The target was a (2Fe-2S)-binding protein from Sphingomonadaceae, possibly a single domain of it. Its site was a surface of short strands and loops, with acidic residues on one side and arginines beside a small nonpolar patch on the other.

Target sequence: MGSADHIAEGQASVHAVGGWQVLLTRHEDAIVAVNDRCTHAAARLSTGRIRRGALMCPLHGARFDLADGHCIGGAYPALRRFPVRESDGVVEVAVPATPPGMDEMPVDH

Starting antibody Fv: VH: EVQLQQSGPELVKPGASVKMSCKASGYTSKLTDDHWVKQKPGQGLEWIGYIFPSRGRIKYNEKFKGKATLTSDKSSSTAYMELSSLASEDSAVYYCARMNFIIVDDYWGQGTLVTVSA VL: NIMMTQSPSSLAVSAGEKVTMSCKSSQSVFIENVGFDGLAWYQQKPGQSPKLLIYWASFRDSGVPDRFTGSGSGTDFTLTISSVQAEDLAVYYCHQSKNSHTFGGGTKLEIK

All structures and outcomes were computed, with effects on binding inferred from the modelled complexes rather than measured. The prefixes H: and L: mark the antibody's heavy and light chains, each numbered sequentially, and residues without a prefix belong to the target. Each candidate was made from, and compared with, the best design up to that point, called the parent.

In the starting model, CDR-H1 lay against the loop and strand from H27 to A30, while CDR-H2 formed salt bridges with D65 and D68. CDR-H3 and the first two light-chain CDRs met the stretch from R80 to R85, and the light chain also reached A94 and V95.

The first candidate, H:V104S in CDR-H3, ranked higher than the starting design. Valine had only rested against R85, whereas serine kept that contact and added a hydrogen bond to the backbone of V84. The backbone of L:R60 also gained a hydrogen bond to R85. A small hydroxyl probably suited the exposed backbone of this strand, and the candidate became the parent.

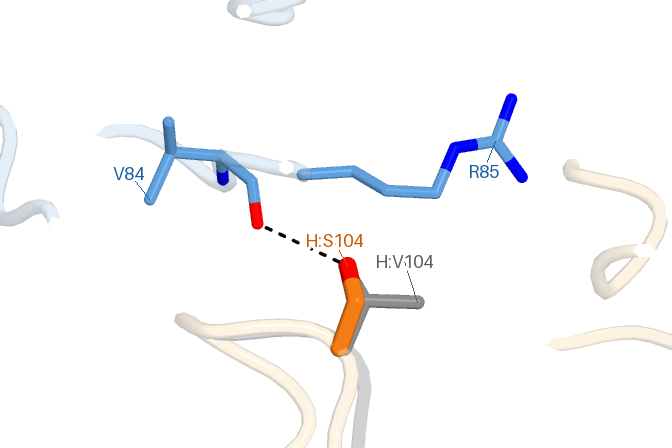
H:V104S beside V84 and R85, with the old side chain gray, the new one orange and target residues blue. These views use one predicted model apiece and draw its polar contacts as dashes; only those that persist from model to model count as bonds in the text.

H:R55M together with L:F36M gave a much poorer predicted binder. In the parent, H:R55 of CDR-H2 paired with D65, and L:F36 of CDR-L1 covered P83, A94, V95 and P96. Methionine offers neither a charge nor a flat ring, so either loss could have mattered. The complex could not be modelled reliably.

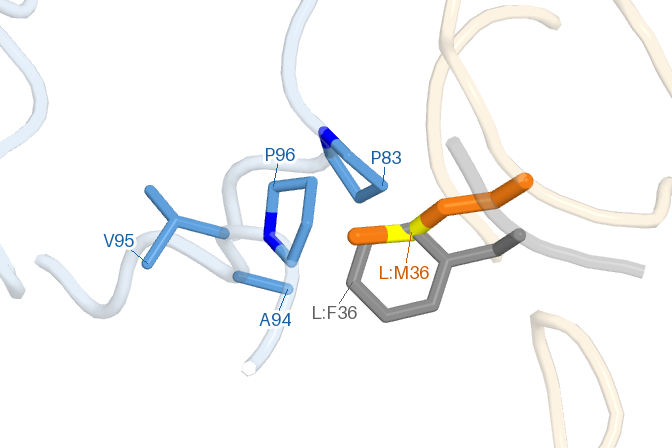
L:F36M with target residues P83, A94, V95 and P96.

The pair H:S29D and L:N33D was strongly disfavored by the calculation, which found no dependable binding arrangement. H:S29 of CDR-H1 had grazed E28 and A30, and L:N33 of CDR-L1 had shared a backbone hydrogen bond with R81. A new carboxylate near the acidic E28 may have been repelled, although the two replacements were not separated.

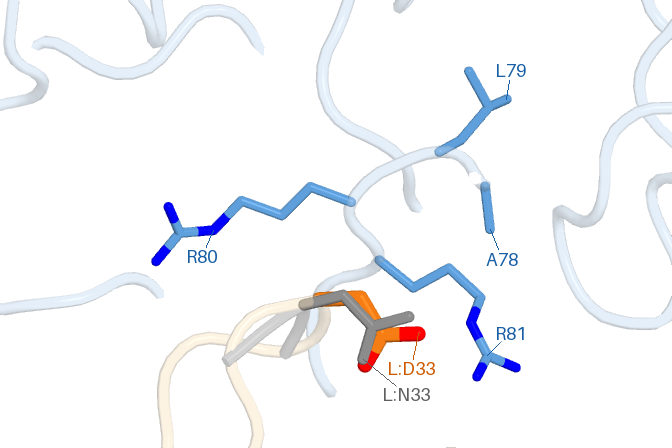
L:N33D and the target segment from A78 to R81.

Combining L:V34E in CDR-L1 with L:D61Y in CDR-L2 was predicted to be deleterious. Glutamate exchanged valine's nonpolar contact with P83 for a salt bridge to R81, while L:Y61 remained as marginal to R85 as the aspartate had been. L:F59 picked up contact with P83, but the backbone bond between L:N33 and R81 disappeared. The new ion pair apparently did not make up for what was lost.

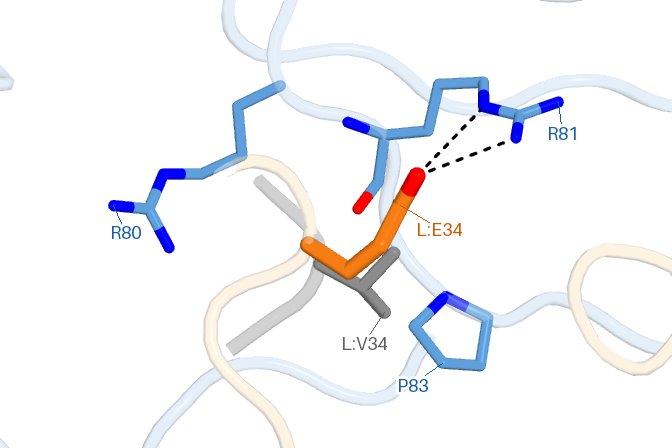
L:V34E near R80, R81 and P83.

A candidate carrying H:R55M and H:I102W ranked far lower, and its placement on the target was uncertain. H:I102 of CDR-H3 had leaned on R81 while its backbone bonded to that of V84. Tryptophan may have been too bulky to preserve this close approach, but the arginine that paired with D65 was removed at the same time.

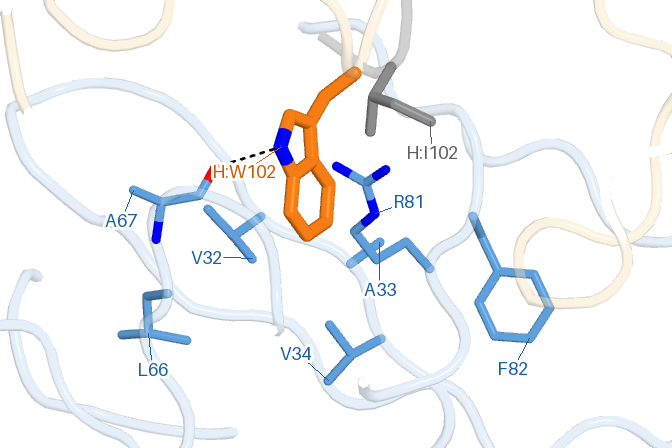
H:I102W among target residues including V32, L66, A67, R81 and F82.

L:F36Y alone made a much poorer predicted binder. Tyrosine still touched P83, A94 and V95 and gained a hydrogen bond to the V95 backbone, but it no longer reached P96. Accommodating the hydroxyl may have shifted the ring on this nonpolar patch, though so modest a change in contacts did not fully explain the large penalty.

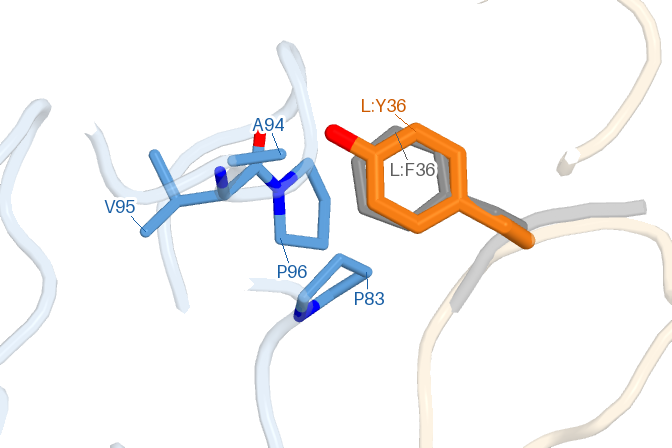
L:F36Y against P83, A94, V95 and P96.

With H:R57I and L:G38A, the design fell far below the parent in rank and yielded no trustworthy complex. Isoleucine could not reproduce the salt bridge from H:R57 in CDR-H2 to D68. L:G38 had made no consistent contact with the target, but an added methyl group could have altered the shape of CDR-L1, so the cause remained ambiguous.

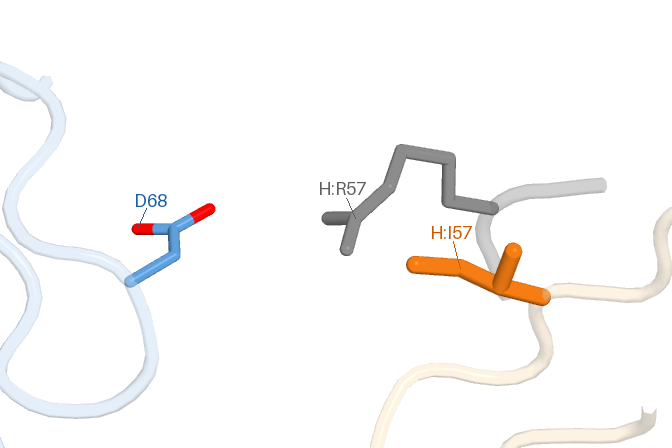
H:R57I and target residue D68.

H:L31H, in CDR-H1, was disfavored by the calculation. Leucine had nestled among H27, E28, A30 and A67. Histidine formed hydrogen bonds to H27 and E28 and stayed against A67, but both it and H:I103 lost contact with A30. Nonpolar filling of this spot seemed to be worth more than the added polar bonds.

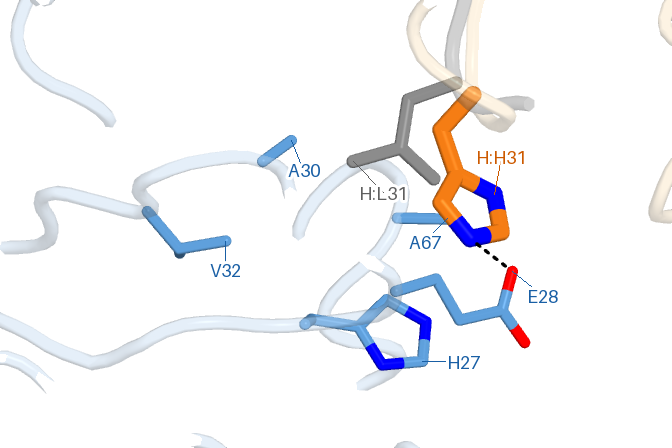
H:L31H surrounded by H27, E28, A30, V32 and A67.

The single replacement H:I102R was predicted to be strongly deleterious. No reliable model showed what became of the parent's contact with R81 or its backbone bond to V84. Arginine would have put a long, positive side chain beside R81. Considered with the earlier tryptophan, this suggested a position suited to a compact nonpolar residue.

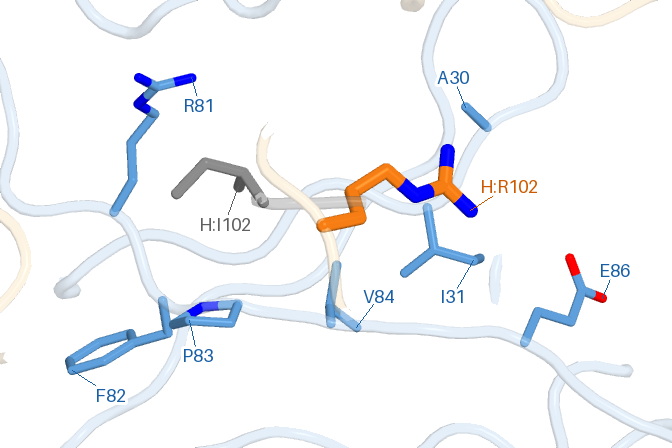
H:I102R near target residues including R81, F82, P83 and V84.

L:N33G with L:G35M, both in CDR-L1, ranked lower. Position 33 lost its backbone bond to R81 and only skirted R80 and R81. Methionine pressed against R80 and P96, which the original glycine had merely brushed, while L:F36 lost contact with P96. Either added flexibility or added bulk could have unsettled the loop.

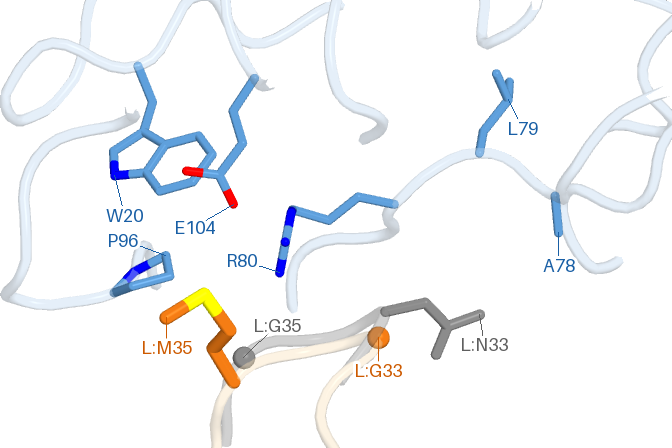
L:N33G and L:G35M with nearby target residues including L79, R80 and P96.

H:L31G produced a far poorer predicted binder, with no well-defined position on the target. Glycine removed the whole side chain that had fitted among H27, E28, A30 and A67, and may also have loosened CDR-H1. The milder penalty for histidine was consistent with a need to fill this space, preferably with a nonpolar group.

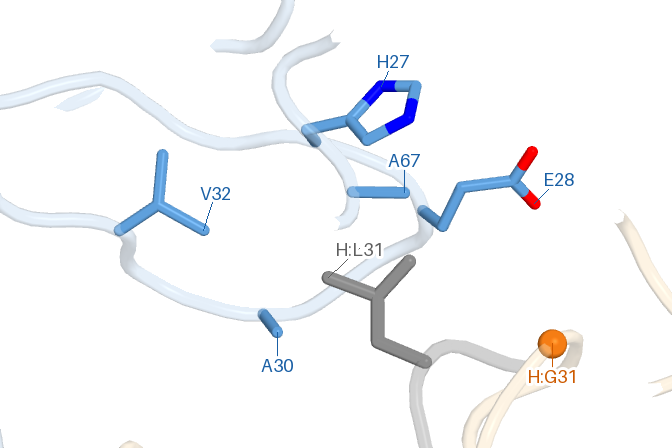
H:L31G laid onto the parent's pose, beside H27, E28, A30, V32 and A67.

When L:N33Y was joined with L:G35L, the calculation heavily disfavored the result and could not place the antibody with confidence. The parent's loop had approached closely enough for L:N33 to bond to the R81 backbone, with L:G35 just beside R80 and P96. Larger side chains may have crowded this turn, but their separate effects were unknown.

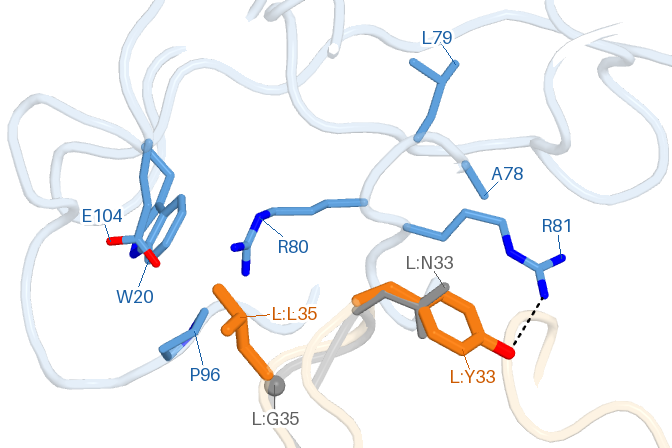
L:N33Y and L:G35L near target residues including R80, R81 and P96.

H:R57H plus H:S104T ranked much lower. Threonine retained serine's hydrogen bond to V84 and its contact with R85. Histidine, shorter than arginine and mostly uncharged, gave up the salt bridge to D68 and found no lasting alternative. The contacts pointed to position 57 as the likelier cause, without excluding a cost from threonine's methyl group.

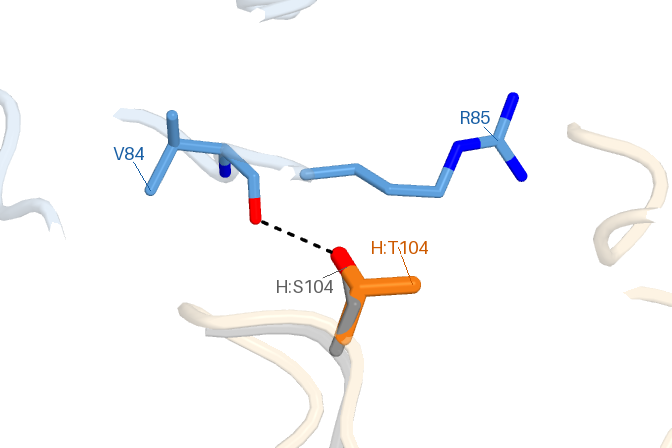
H:S104T beside V84 and R85.

On its own, L:G35Y was predicted to be deleterious. Tyrosine lay against R80 and P96 more fully than glycine had, yet L:F36 again lost P96, and H:K30 lost its contact with E28. As with methionine, a large side chain here appeared to gain contact at the expense of the neighboring phenylalanine.

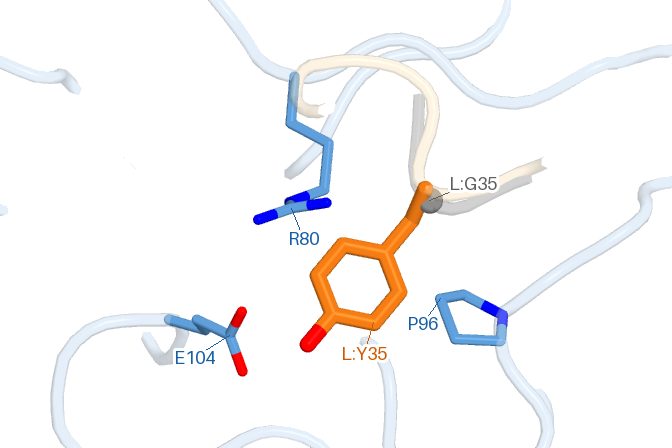
L:G35Y with R80, P96 and E104.

H:R55G was a poorer predicted binder than the parent. The salt bridge to D65 vanished, and glycine made no persistent contact in its place. This isolated replacement supported a role for the arginine. Its penalty was smaller than those of the pairs containing H:R55M, suggesting that the accompanying replacements, or methionine itself, had carried further costs.

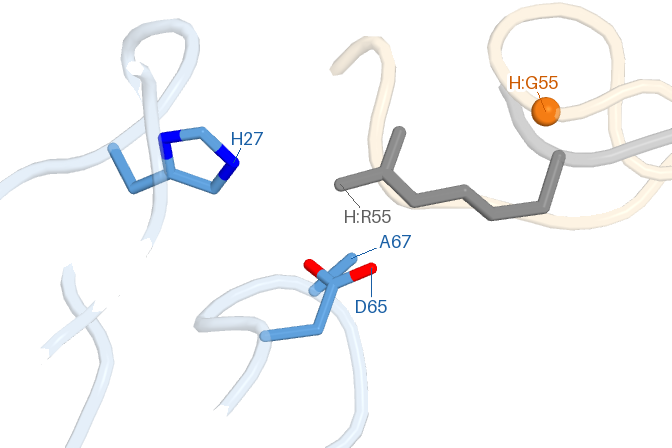
H:R55G near H27, D65 and A67.

The CDR-H1 pair H:S29N and H:D34Y was favored by the calculation. Asparagine settled against D29 and A30, where serine had only grazed E28 and A30. Position 34 had no regular contact with the target before or after. Elsewhere, H:K30 gained a backbone-to-backbone hydrogen bond with E28, and H:R55 gained a hydrogen bond to H27. The loop may have become better seated, though neither replacement could be credited alone. Both were carried into the new parent.

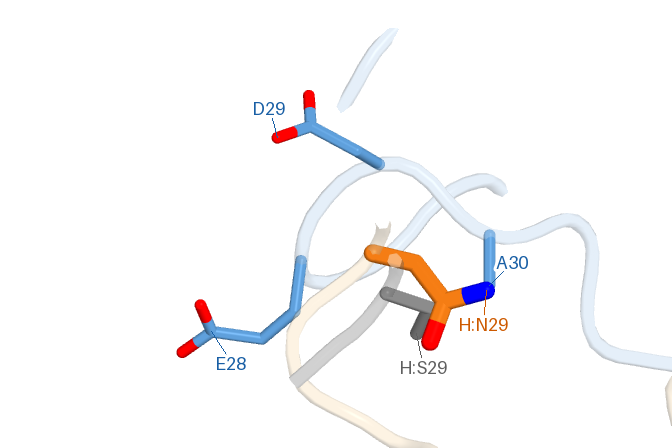
H:S29N beside E28, D29 and A30.

L:H101P, in CDR-L3, ranked lower. Neither histidine nor proline engaged the target consistently, so the contacts offered no explanation. Proline restricts the backbone and may have disturbed the loop or its fit against the heavy chain.

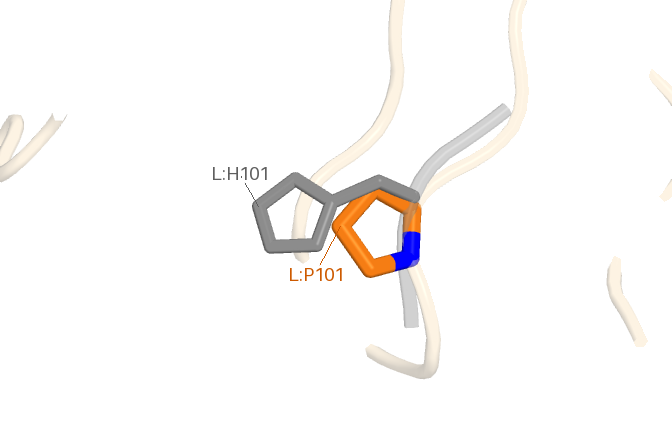
L:H101P, with no target residue close enough to be drawn.

H:D33Y, in CDR-H1, was predicted to be beneficial and was retained. Neither side chain made sustained contact with the target. However, H:R55 now also rested on A67, and H:I102 extended its contact to F82 and P83, while L:E32 lost its backbone hydrogen bond to R80. The effect was presumably indirect, through support of neighboring loops or removal of a negative charge from an antibody facing an acidic surface.

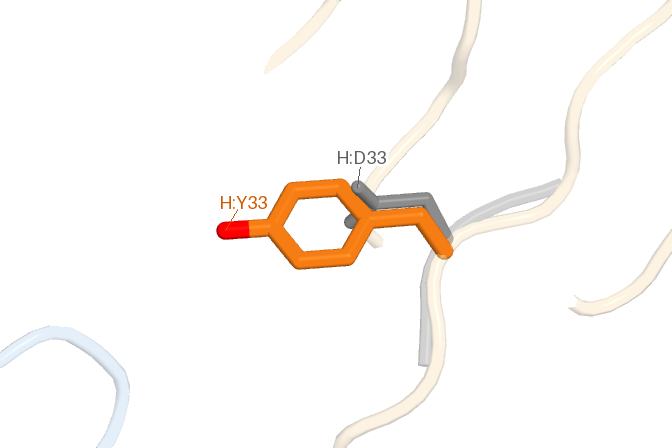
H:D33Y, with no target residue near enough to be shown.

This last candidate was the best overall, ranking far higher than the starting design with a confidently predicted interface. It carried H:S29N, H:D33Y, H:D34Y and H:V104S, and its light chain was unchanged.

Final antibody Fv: VH: EVQLQQSGPELVKPGASVKMSCKASGYTNKLTYYHWVKQKPGQGLEWIGYIFPSRGRIKYNEKFKGKATLTSDKSSSTAYMELSSLASEDSAVYYCARMNFIISDDYWGQGTLVTVSA VL: NIMMTQSPSSLAVSAGEKVTMSCKSSQSVFIENVGFDGLAWYQQKPGQSPKLLIYWASFRDSGVPDRFTGSGSGTDFTLTISSVQAEDLAVYYCHQSKNSHTFGGGTKLEIK

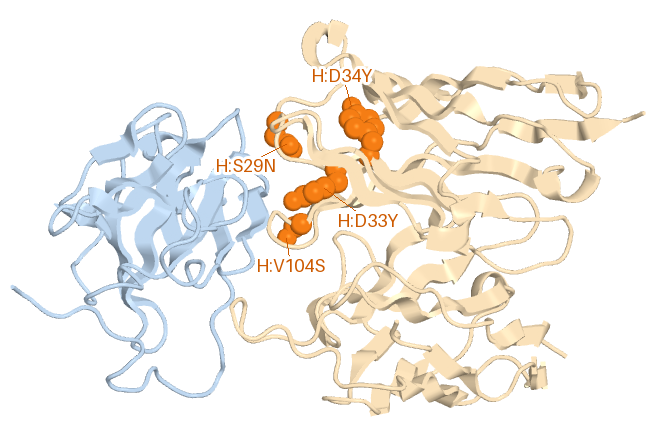
The whole final complex, with the target pale blue, the antibody pale orange and side chains that differ from the start as orange spheres.

On the acidic side of this target, the predictions favored long, positive side chains: H:R55 for D65 and H:R57 for D68. In the final model, E28 also formed salt bridges with H:R55 and the framework residue H:K74, and hydrogen bonds with H:S54 and the H:K30 backbone. Nearby, they favored leucine at H:31 among H27, A30 and A67, and the combination of neutral H:N29 with tyrosines in place of the aspartates at H:33 and H:34.

Along R81 to R85, the preferred residues were a compact nonpolar H:I102 and a small hydroxyl-bearing H:S104, with the backbones of H:I102 and L:N33 bonded to V84 and R81. The patch of P83, A94, V95 and P96 was best matched by phenylalanine at L:36, with L:V34, L:W56 and L:F59 also covering P83 and glycine leaving room at L:35. The calculations argued against removing the CDR-H2 arginines, emptying position H:31, placing a charge at H:102, enlarging L:35, introducing proline at L:101, or trading established nonpolar contacts for new hydrogen bonds or salt bridges.